# Fitting a minibinder to the helical surface of a Dps protein

A site built mostly from helices poses an awkward chemical problem: greasy side chains lie beside charged and polar ones, and a binder must accommodate them all with one surface. The target here is the DNA protection during starvation protein (Dps) from Bacteroidia, and the binder has 63 residues. All structures and binding effects below are a prediction model's presumably sensible guesses, not measurements.

Target sequence: MKTNESTKVINLLNQVLSDLQVVYQNLRASHWLIKGNQFYQLHKFYEELYNETSEMVDEVAERILMLGGEPLHTYSDYLKASKITVVTKVPKGFESLKTVVDDQEYLLASYRSILDAADDNKDEGTVALMSDFIASTEKRLWMLHSTLA

Starting binder: MTKRSRELFAEAEELAKALVASGKMTQEERQSKMFDLMMAQPRLSVEAYDERAIAFIDELRAQ

Folding the sequences together gives this model.
Amino acid sequence: MKTNESTKVINLLNQVLSDLQVVYQNLRASHWLIKGNQFYQLHKFYEELYNETSEMVDEVAERILMLGGEPLHTYSDYLKASKITVVTKVPKGFESLKTVVDDQEYLLASYRSILDAADDNKDEGTVALMSDFIASTEKRLWMLHSTLA
Amino acid sequence: MTKRSRELFAEAEELAKALVASGKMTQEERQSKMFDLMMAQPRLSVEAYDERAIAFIDELRAQ
């Protein structure tokens, strides 16, 4: 039986799972539709990032199962739960990265909130997972901000 | 990413910004070149990335 403390972590993980799924599709759409001078650079960047995002989705869903929860698992659930704005139009060139930066900053805050909740529960497995996501995302944002400044 | 690798990225950024400020490089060129270096970081070994970054820094200094 799950504790009330595990329920909070599971709920936060289901929120970020849903957000990651919308971000995953936003990145695929950007990969398909990107145009402009930096096409090859961005086409590859979006592909690499959506592959990484897909792996993160699987890790979060499996972590929920390990905690005795049930991952959200339908497109309608993801769209209902997610706070990420769906991409409907992809700007040309590096301007398309504005949405990526915004989404990654939102996700970073979510990872930190989950880490805090997991730490309160002594849930070291979730803390370790969020620590990895935080470090990777902080590095990406630092380099993107430097590049786009 | 090692401390050295991080410092090389930052140095390249500072040099490229200076070239933009002096008119020797456009903002678009700086962004494209910095993006290439960013993309290389996870694809290469630490040693290969550092070599790439040093070569880029040398290129910037020669301008």
């Amino acid at each position: 039986m799950k504790t009330n403390e595990s329920t909070k972590v599971i709920n936060l993980l289901n929120q970020v799972l849903s957000d990651l799924q919308v971000v995953y599709q936003n990145l695929r759409a950007s990969h398909w539709l990107i145009k402009g001078n930096q096409f090859y650079q961005l086409h590859k960047f979006y592909e690499e990032l959506y592959n990484e995002t897909s792996e993160m989705v699987d890790e979060v869903a499996e972590r929920i199962l390990m905690l005795g929860g049930e991952p959200l698992h339908t497109y309608s659930d993801y769209l209902k739960a997610s706070k990420i704005t769906v991409v409907t139009k992809v700007p040309k060139g590096f301007e398309s990265l504005k949405t990526v930066v915004d989404d990654q900053e939102y996700l970073l805050a979510s990872y930190r909130s989950i880490l805090d909740a997991a730490d309160d529960n002594k849930d070291e497995g979730t803390v370790a997972l969020m620590s990895d996501f935080i470090a990777s995302t902080e590095k990406r944002l630092w380099m993107l901000h430097s590049t786009l400044a | 990413m090692t401390k050295r690798s991080r410092e090389l990225f930052a140095e390249a950024e500072e040099l490229a910004k200076a070239l933009v400020a002096s008119g020797k490089m456009t903002q678009e060129e700086r962004q494209s070149k910095m993006f290439d270096l960013m993309m290389a970081q996870p694809r290469l070994s630490v040693e290969a990335y550092d070599e790439r970054a040093i070569a880029f820094i040398d290129e910037l200094r020669a301008q």

The binder's second helix supplies most of the contacts, joined by its first helix and N-terminus. Each candidate is made from, and compared with, the best design so far, called the reference. Both chains have a Gln41, so watch which one is meant.

## The rim of the site, from target Gln41 to Trp142

Asp36His replaces an aspartate on the binder's second helix that hydrogen-bonds to target Gln41. The mutation is predicted to be harmful. Histidine only grazes the glutamine, and binder Ser32 also loses its bonds there, turning to target Gln38. The ring probably unsettles a small polar network.

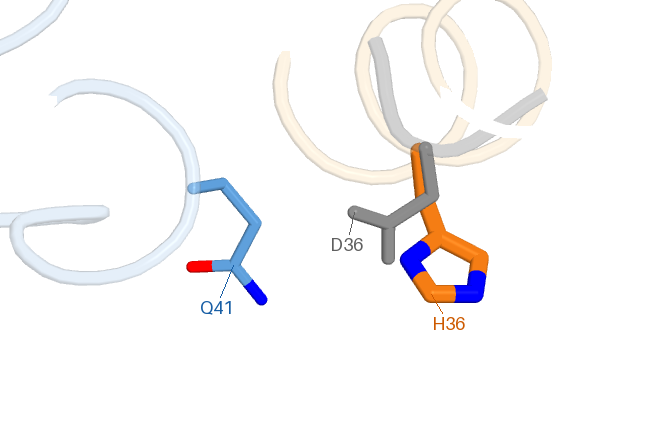
Asp36His beside target Gln41, with the old side chain in gray, the new one in orange and the target in blue. Each close-up shows one of several predicted models, with close polar atoms joined by dashes; a bond that most other predictions lack is treated as absent in the text.

In Phe9Tyr+Arg43Thr, the original first-helix phenylalanine rests against target Trp142, Met143 and Ser146, while the second-helix arginine touches target Lys44 and forms a salt bridge with Glu48. The pair is predicted to be harmless, with no real gain, so the reference stays. Tyrosine keeps the same neighbors, whereas threonine makes no lasting contact. The salt bridge may be dispensable, although other shifts could mask its loss.

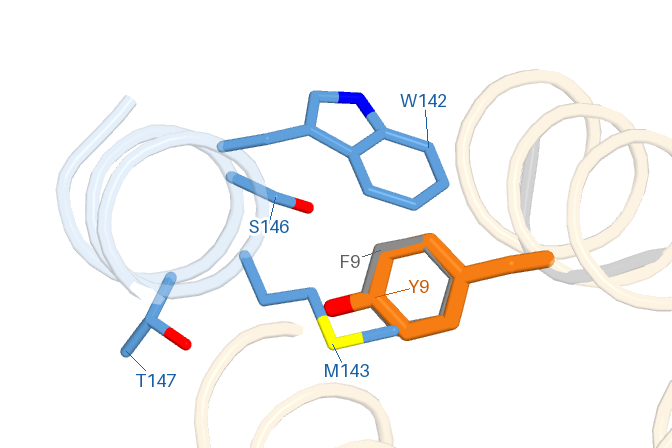
Phe9Tyr with target Trp142, Met143, Ser146 and Thr147.

Met1Phe alters the binder's N-terminal residue, which lies against target Lys139, Trp142 and Met143. This swap is predicted to be harmful. Phenylalanine meets the same residues, so the contacts do not explain the result.

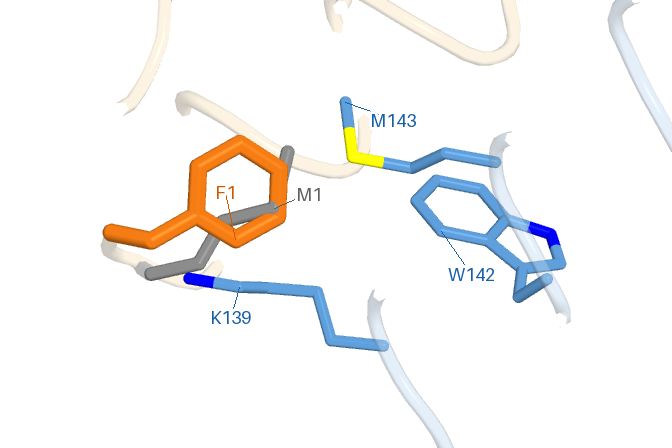
Met1Phe near target Lys139, Trp142 and Met143.

Gln31Arg+Gln41Tyr replaces two second-helix glutamines. Binder Gln31 touches target Phe94 and bonds to the Leu148 backbone; binder Gln41 hydrogen-bonds to target Lys139 and leans on both it and Met143. Together the mutations are predicted to be harmful. Arginine adds a backbone bond to target Ala149, but tyrosine gives up the Lys139 bond and the Met143 contact. Those losses may outweigh the gain, though neither mutation can be blamed alone.

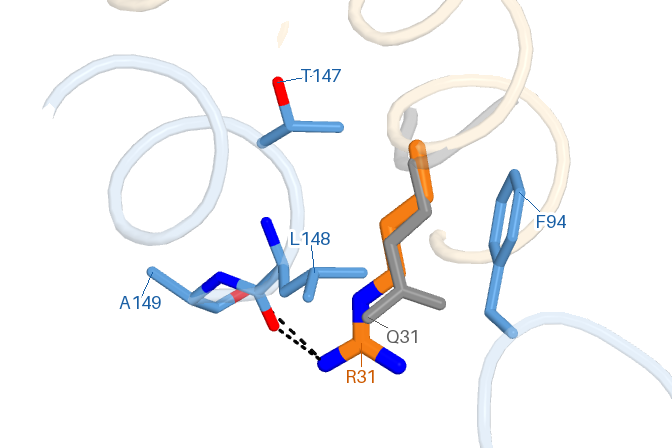
Gln31Arg with target Phe94, Thr147, Leu148 and Ala149.

Asp36Glu+Tyr49Phe lengthens the acid bonded to target Gln41 and removes the hydroxyl from a third-helix tyrosine that just brushes target Met143. The prediction is that this is harmful. Glutamate scarcely meets the glutamine, phenylalanine has no stable partner, and binder Ser32 loses its backbone bond to target Gln41. The resemblance to Asp36His suggests that aspartate's short reach matters, but Tyr49Phe may contribute.

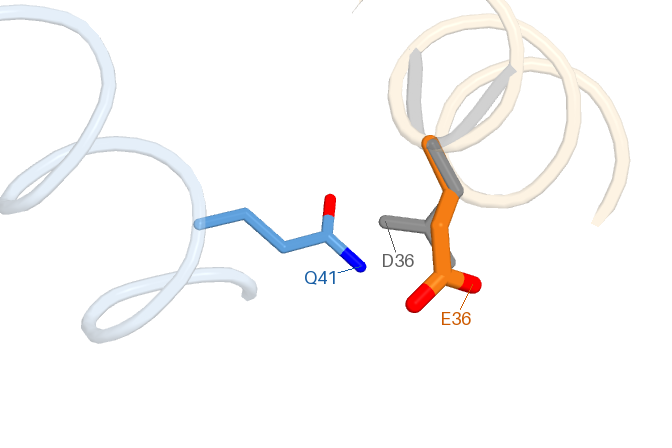
Asp36Glu next to target Gln41.

## Around target Lys139 and Glu48

Gln41Arg changes the binder glutamine that bonds to target Lys139 and touches Met143. It is predicted to be very harmful. Arginine still lies against both residues, but now holds a positive charge close to the lysine's. A hydrogen bond has probably been traded for repulsion.

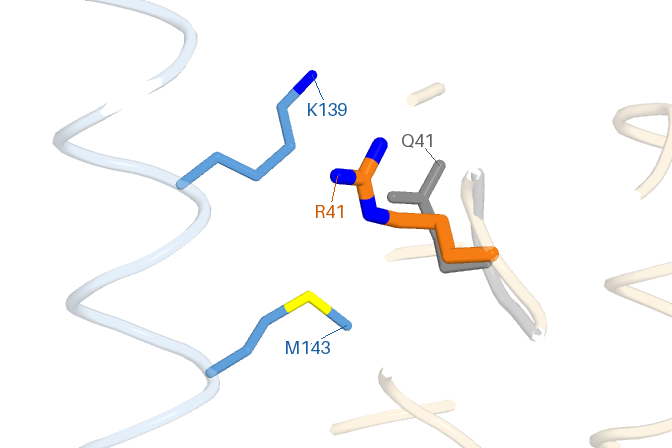
Binder Gln41Arg with target Lys139 and Met143.

Arg43Tyr puts a ring in place of the arginine that contacts target Lys44 and pairs with Glu48. The predicted effect is harmful. Tyrosine rests on Glu48 and hydrogen-bonds to it, while binder Met1 loses touch with target Met143. Since the threonine candidate tolerates losing the salt bridge, the cost more likely comes from accommodating the ring.

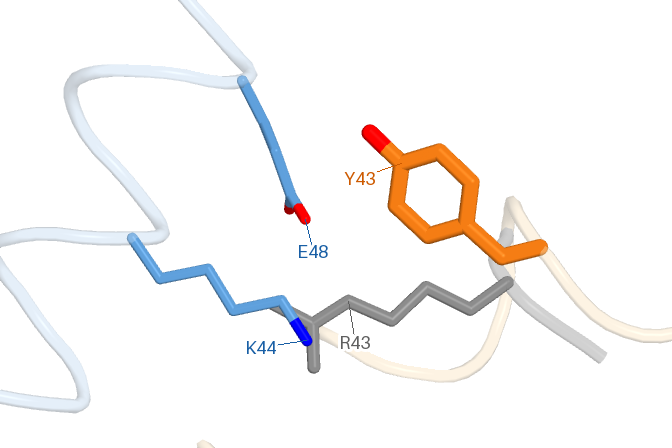
Arg43Tyr beside target Lys44 and Glu48.

Pro42Ser replaces a second-helix proline that has no consistent contact with the target. This mutation is predicted to be helpful, and the candidate becomes the reference. Serine hydrogen-bonds to target Glu48, and binder Arg43 now settles against that glutamate too. Removing proline may also relax the helix by restoring a backbone NH group.

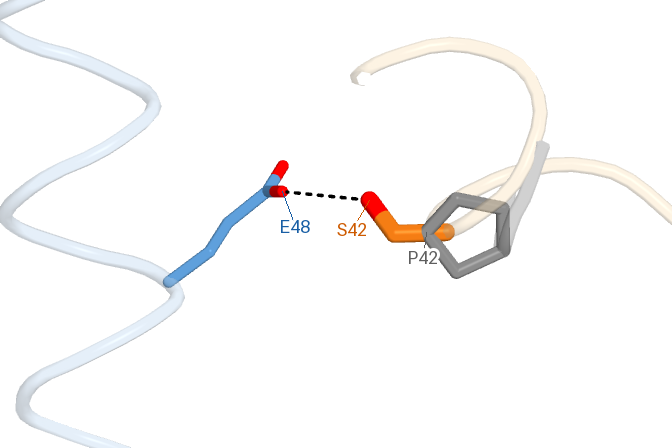
Pro42Ser with target Glu48.

## The patch around target Phe45 and its border

Phe35Leu shrinks a side chain in the middle of the second helix that spans target Gln41, Leu42, Phe45, Phe94, Leu97 and Thr147. The change is predicted to be helpful and is carried forward with Ser42. Leucine reaches only target Gln41, Leu42 and Phe45, but binder Gln31, Ser32 and Met38 gain contacts with target Thr147, Phe94 and Arg140, respectively. In this setting, the smaller residue may let its neighbors sit closer.

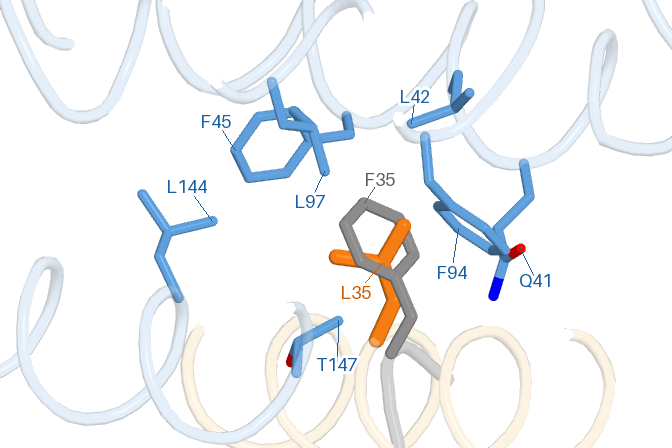
Phe35Leu among target Gln41, Leu42, Phe45, Phe94, Leu97, Leu144 and Thr147.

Glu13Ala+Leu35Phe trims a first-helix glutamate touching target Ser146 and restores the ring where leucine meets target Gln41, Leu42 and Phe45. The combination is predicted to be harmless, about level with the reference, and is not kept. Alanine makes no regular contact; phenylalanine regains its wider footprint, while binder Gln31 and Met38 lose their added contacts. Either alanine offsets the ring's cost, or leucine's advantage depends on context.

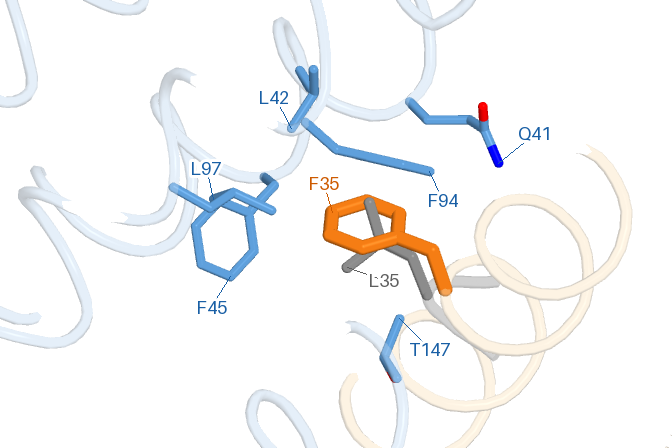
Leu35Phe among target Gln41, Leu42, Phe45, Phe94, Leu97 and Thr147.

Arg43Ser shortens the arginine that, in this reference, pairs with target Glu48 but also lies near the positive Lys44. Its removal is predicted to be harmless, leaving the reference unchanged. Serine only skims Glu48. Attraction and repulsion may roughly cancel for arginine, which would explain why small polar replacements cost little.

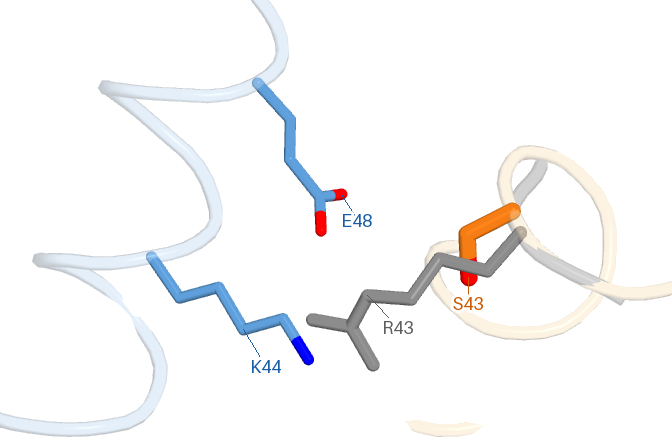
Arg43Ser near target Lys44 and Glu48.

## The target's C-terminus and the middle of the binder's second helix

Arg30Leu replaces an arginine that hydrogen-bonds to the backbone of target Ser146, Thr147 and Ala149. This is predicted to be severely harmful. Leucine makes only glancing contact with Ser146 and Thr147, and binder Gln31 loses its bond to target Leu148. A helix end exposes carbonyl oxygens, and arginine probably caps them in a way that a hydrocarbon cannot.

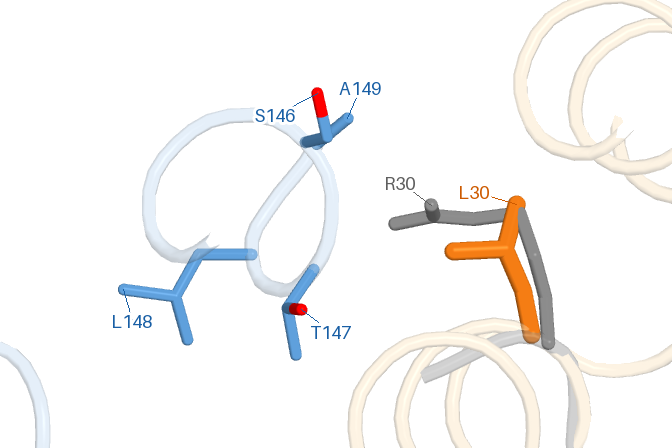
Arg30Leu with target Ser146, Thr147, Leu148 and Ala149.

Ser32Gly removes the side chain of a serine that touches target Phe94 and bonds to target Gln41 through both hydroxyl and backbone. A harmful effect is predicted. Both bonds disappear and glycine hardly meets the target, although binder Met39 gains a contact with that glutamine. The lost bonds and glycine's low helix propensity are plausible causes.

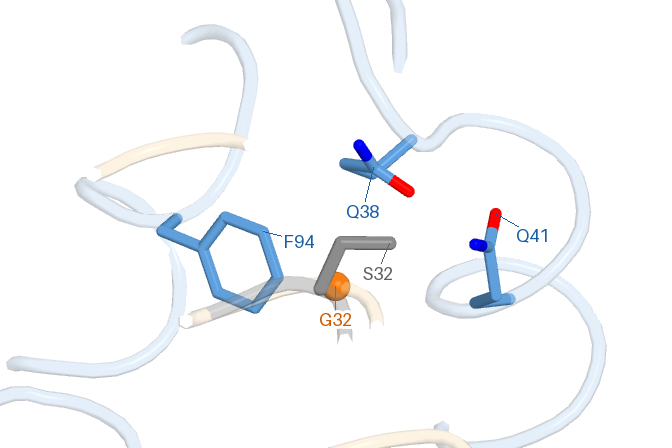
Ser32Gly near target Gln38, Gln41 and Phe94.

Met38Leu exchanges a methionine nestled among target Phe45, Arg140, Met143 and Leu144 for a branched residue. The exchange is predicted to be harmless but no improvement, so methionine stays. Leucine keeps these partners except Arg140, and binder Gln31 loses its bond to target Leu148. Similar hydrophobic bulk seems sufficient here.

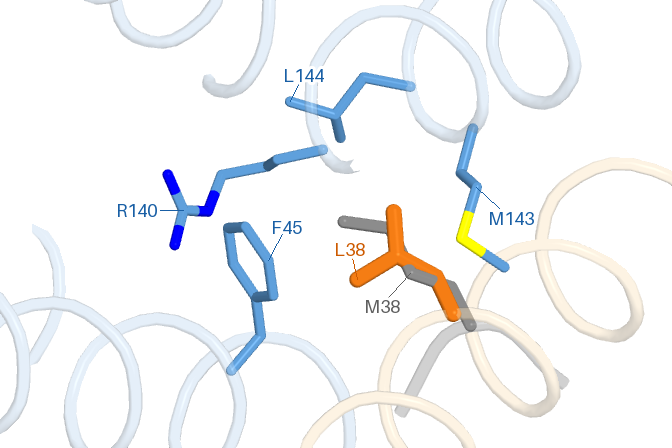
Met38Leu among target Phe45, Arg140, Met143 and Leu144.

Arg30His+Met38Ser changes both the arginine bonded to the target's terminal backbone and the methionine lying between target Phe45 and Met143. This candidate is predicted to be very harmful. Histidine merely touches target Ala149, serine retains only Met143, and binder Gln31 again loses its backbone bond. Losing the helix cap and losing hydrophobic bulk could each matter, and their shares cannot be separated.

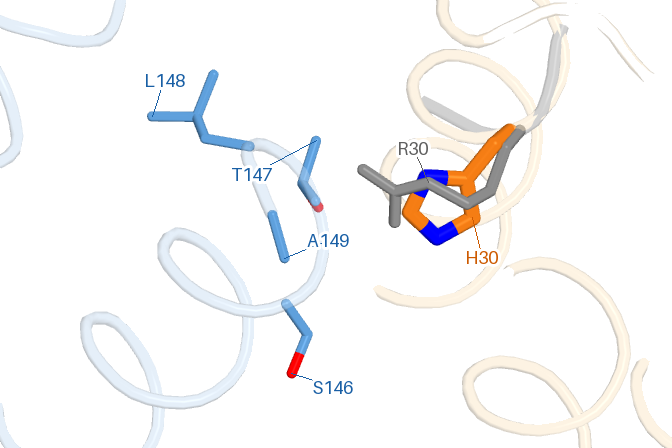
Arg30His with target Ser146, Thr147, Leu148 and Ala149.

## The flanks at target Lys44 and Ser146

Met39His replaces a second-helix methionine that lies across target Lys44 and Phe45. The mutation is predicted to be strongly harmful. Histidine keeps Lys44 and bonds to target Glu48, and binder Glu28 bonds to target Asn37, but the Phe45 contact is gone. New polar bonds apparently do not repay the loss of nonpolar cover on that ring.

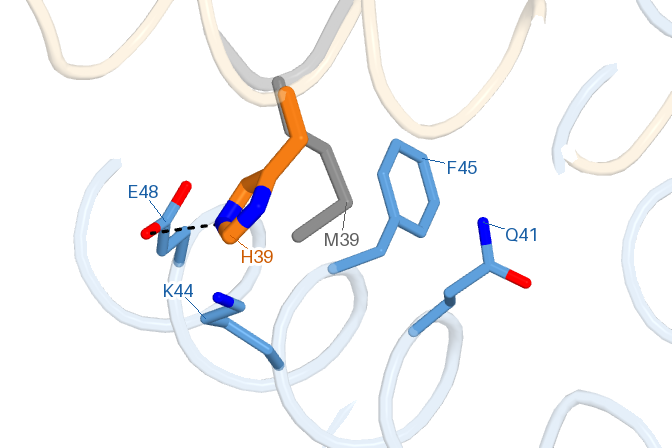
Met39His beside target Gln41, Lys44, Phe45 and Glu48.

Glu13Asn+Gln41Glu alters the binder glutamate resting on target Ser146 and the binder glutamine that bonds to target Lys139 and touches Met143. The pair is predicted to be helpful and gives the new reference. Asparagine bonds to the Ser146 backbone, while glutamate keeps both neighbors and forms a salt bridge with Lys139. Binder Met1 regains target Met143, though binder Phe9 and Leu35 lose target Ser146 and Leu42, respectively. Charge pairing is a likely contributor, given the Gln41Arg result, but neither mutation is tested alone.

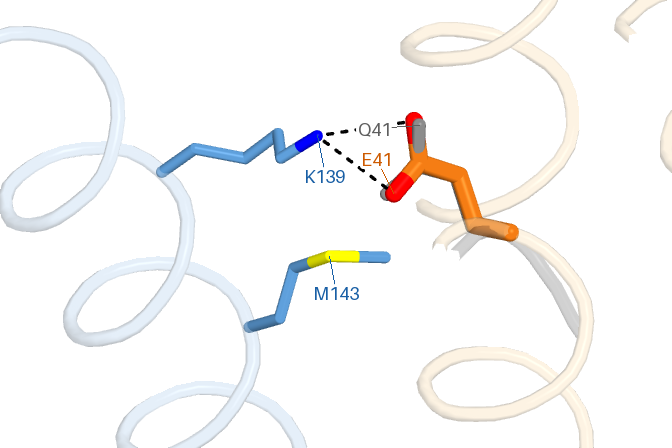
Binder Gln41Glu with target Lys139 and Met143.

## The interface as a whole

The best design carries Glu13Asn+Phe35Leu+Gln41Glu+Pro42Ser, a set predicted to be very helpful relative to the start.

Final binder: MTKRSRELFAEANELAKALVASGKMTQEERQSKMLDLMMAESRLSVEAYDERAIAFIDELRAQ

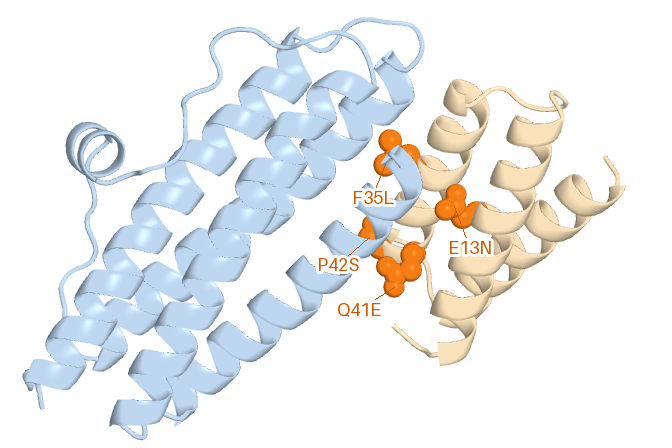
The final complex, with the target in pale blue, the binder in pale orange and side chains that differ from the start as orange spheres.

The predictions favor a binder whose second helix caps the target's C-terminal backbone with Arg30 and covers target Phe45 with nonpolar side chains. That means methionine at binder position 39, methionine or leucine at 38, and leucine at 35, where phenylalanine is tolerated alongside Ala13. Next to this patch, they favor the short polar Ser32 and Asp36 for holding target Gln41.

At the edges, they favor binder Glu41 opposite target Lys139, together with Asn13, and methionine over phenylalanine at position 1. Serine is preferred to proline at 42, although its bond to target Glu48 is not among the final modelled contacts. Position 43 accepts arginine or a small polar residue.

The changes to avoid most are giving up Arg30, putting histidine at 39 and placing a positive charge against target Lys139. Tyrosine at 43 and disturbances around target Gln41 also carry predicted costs.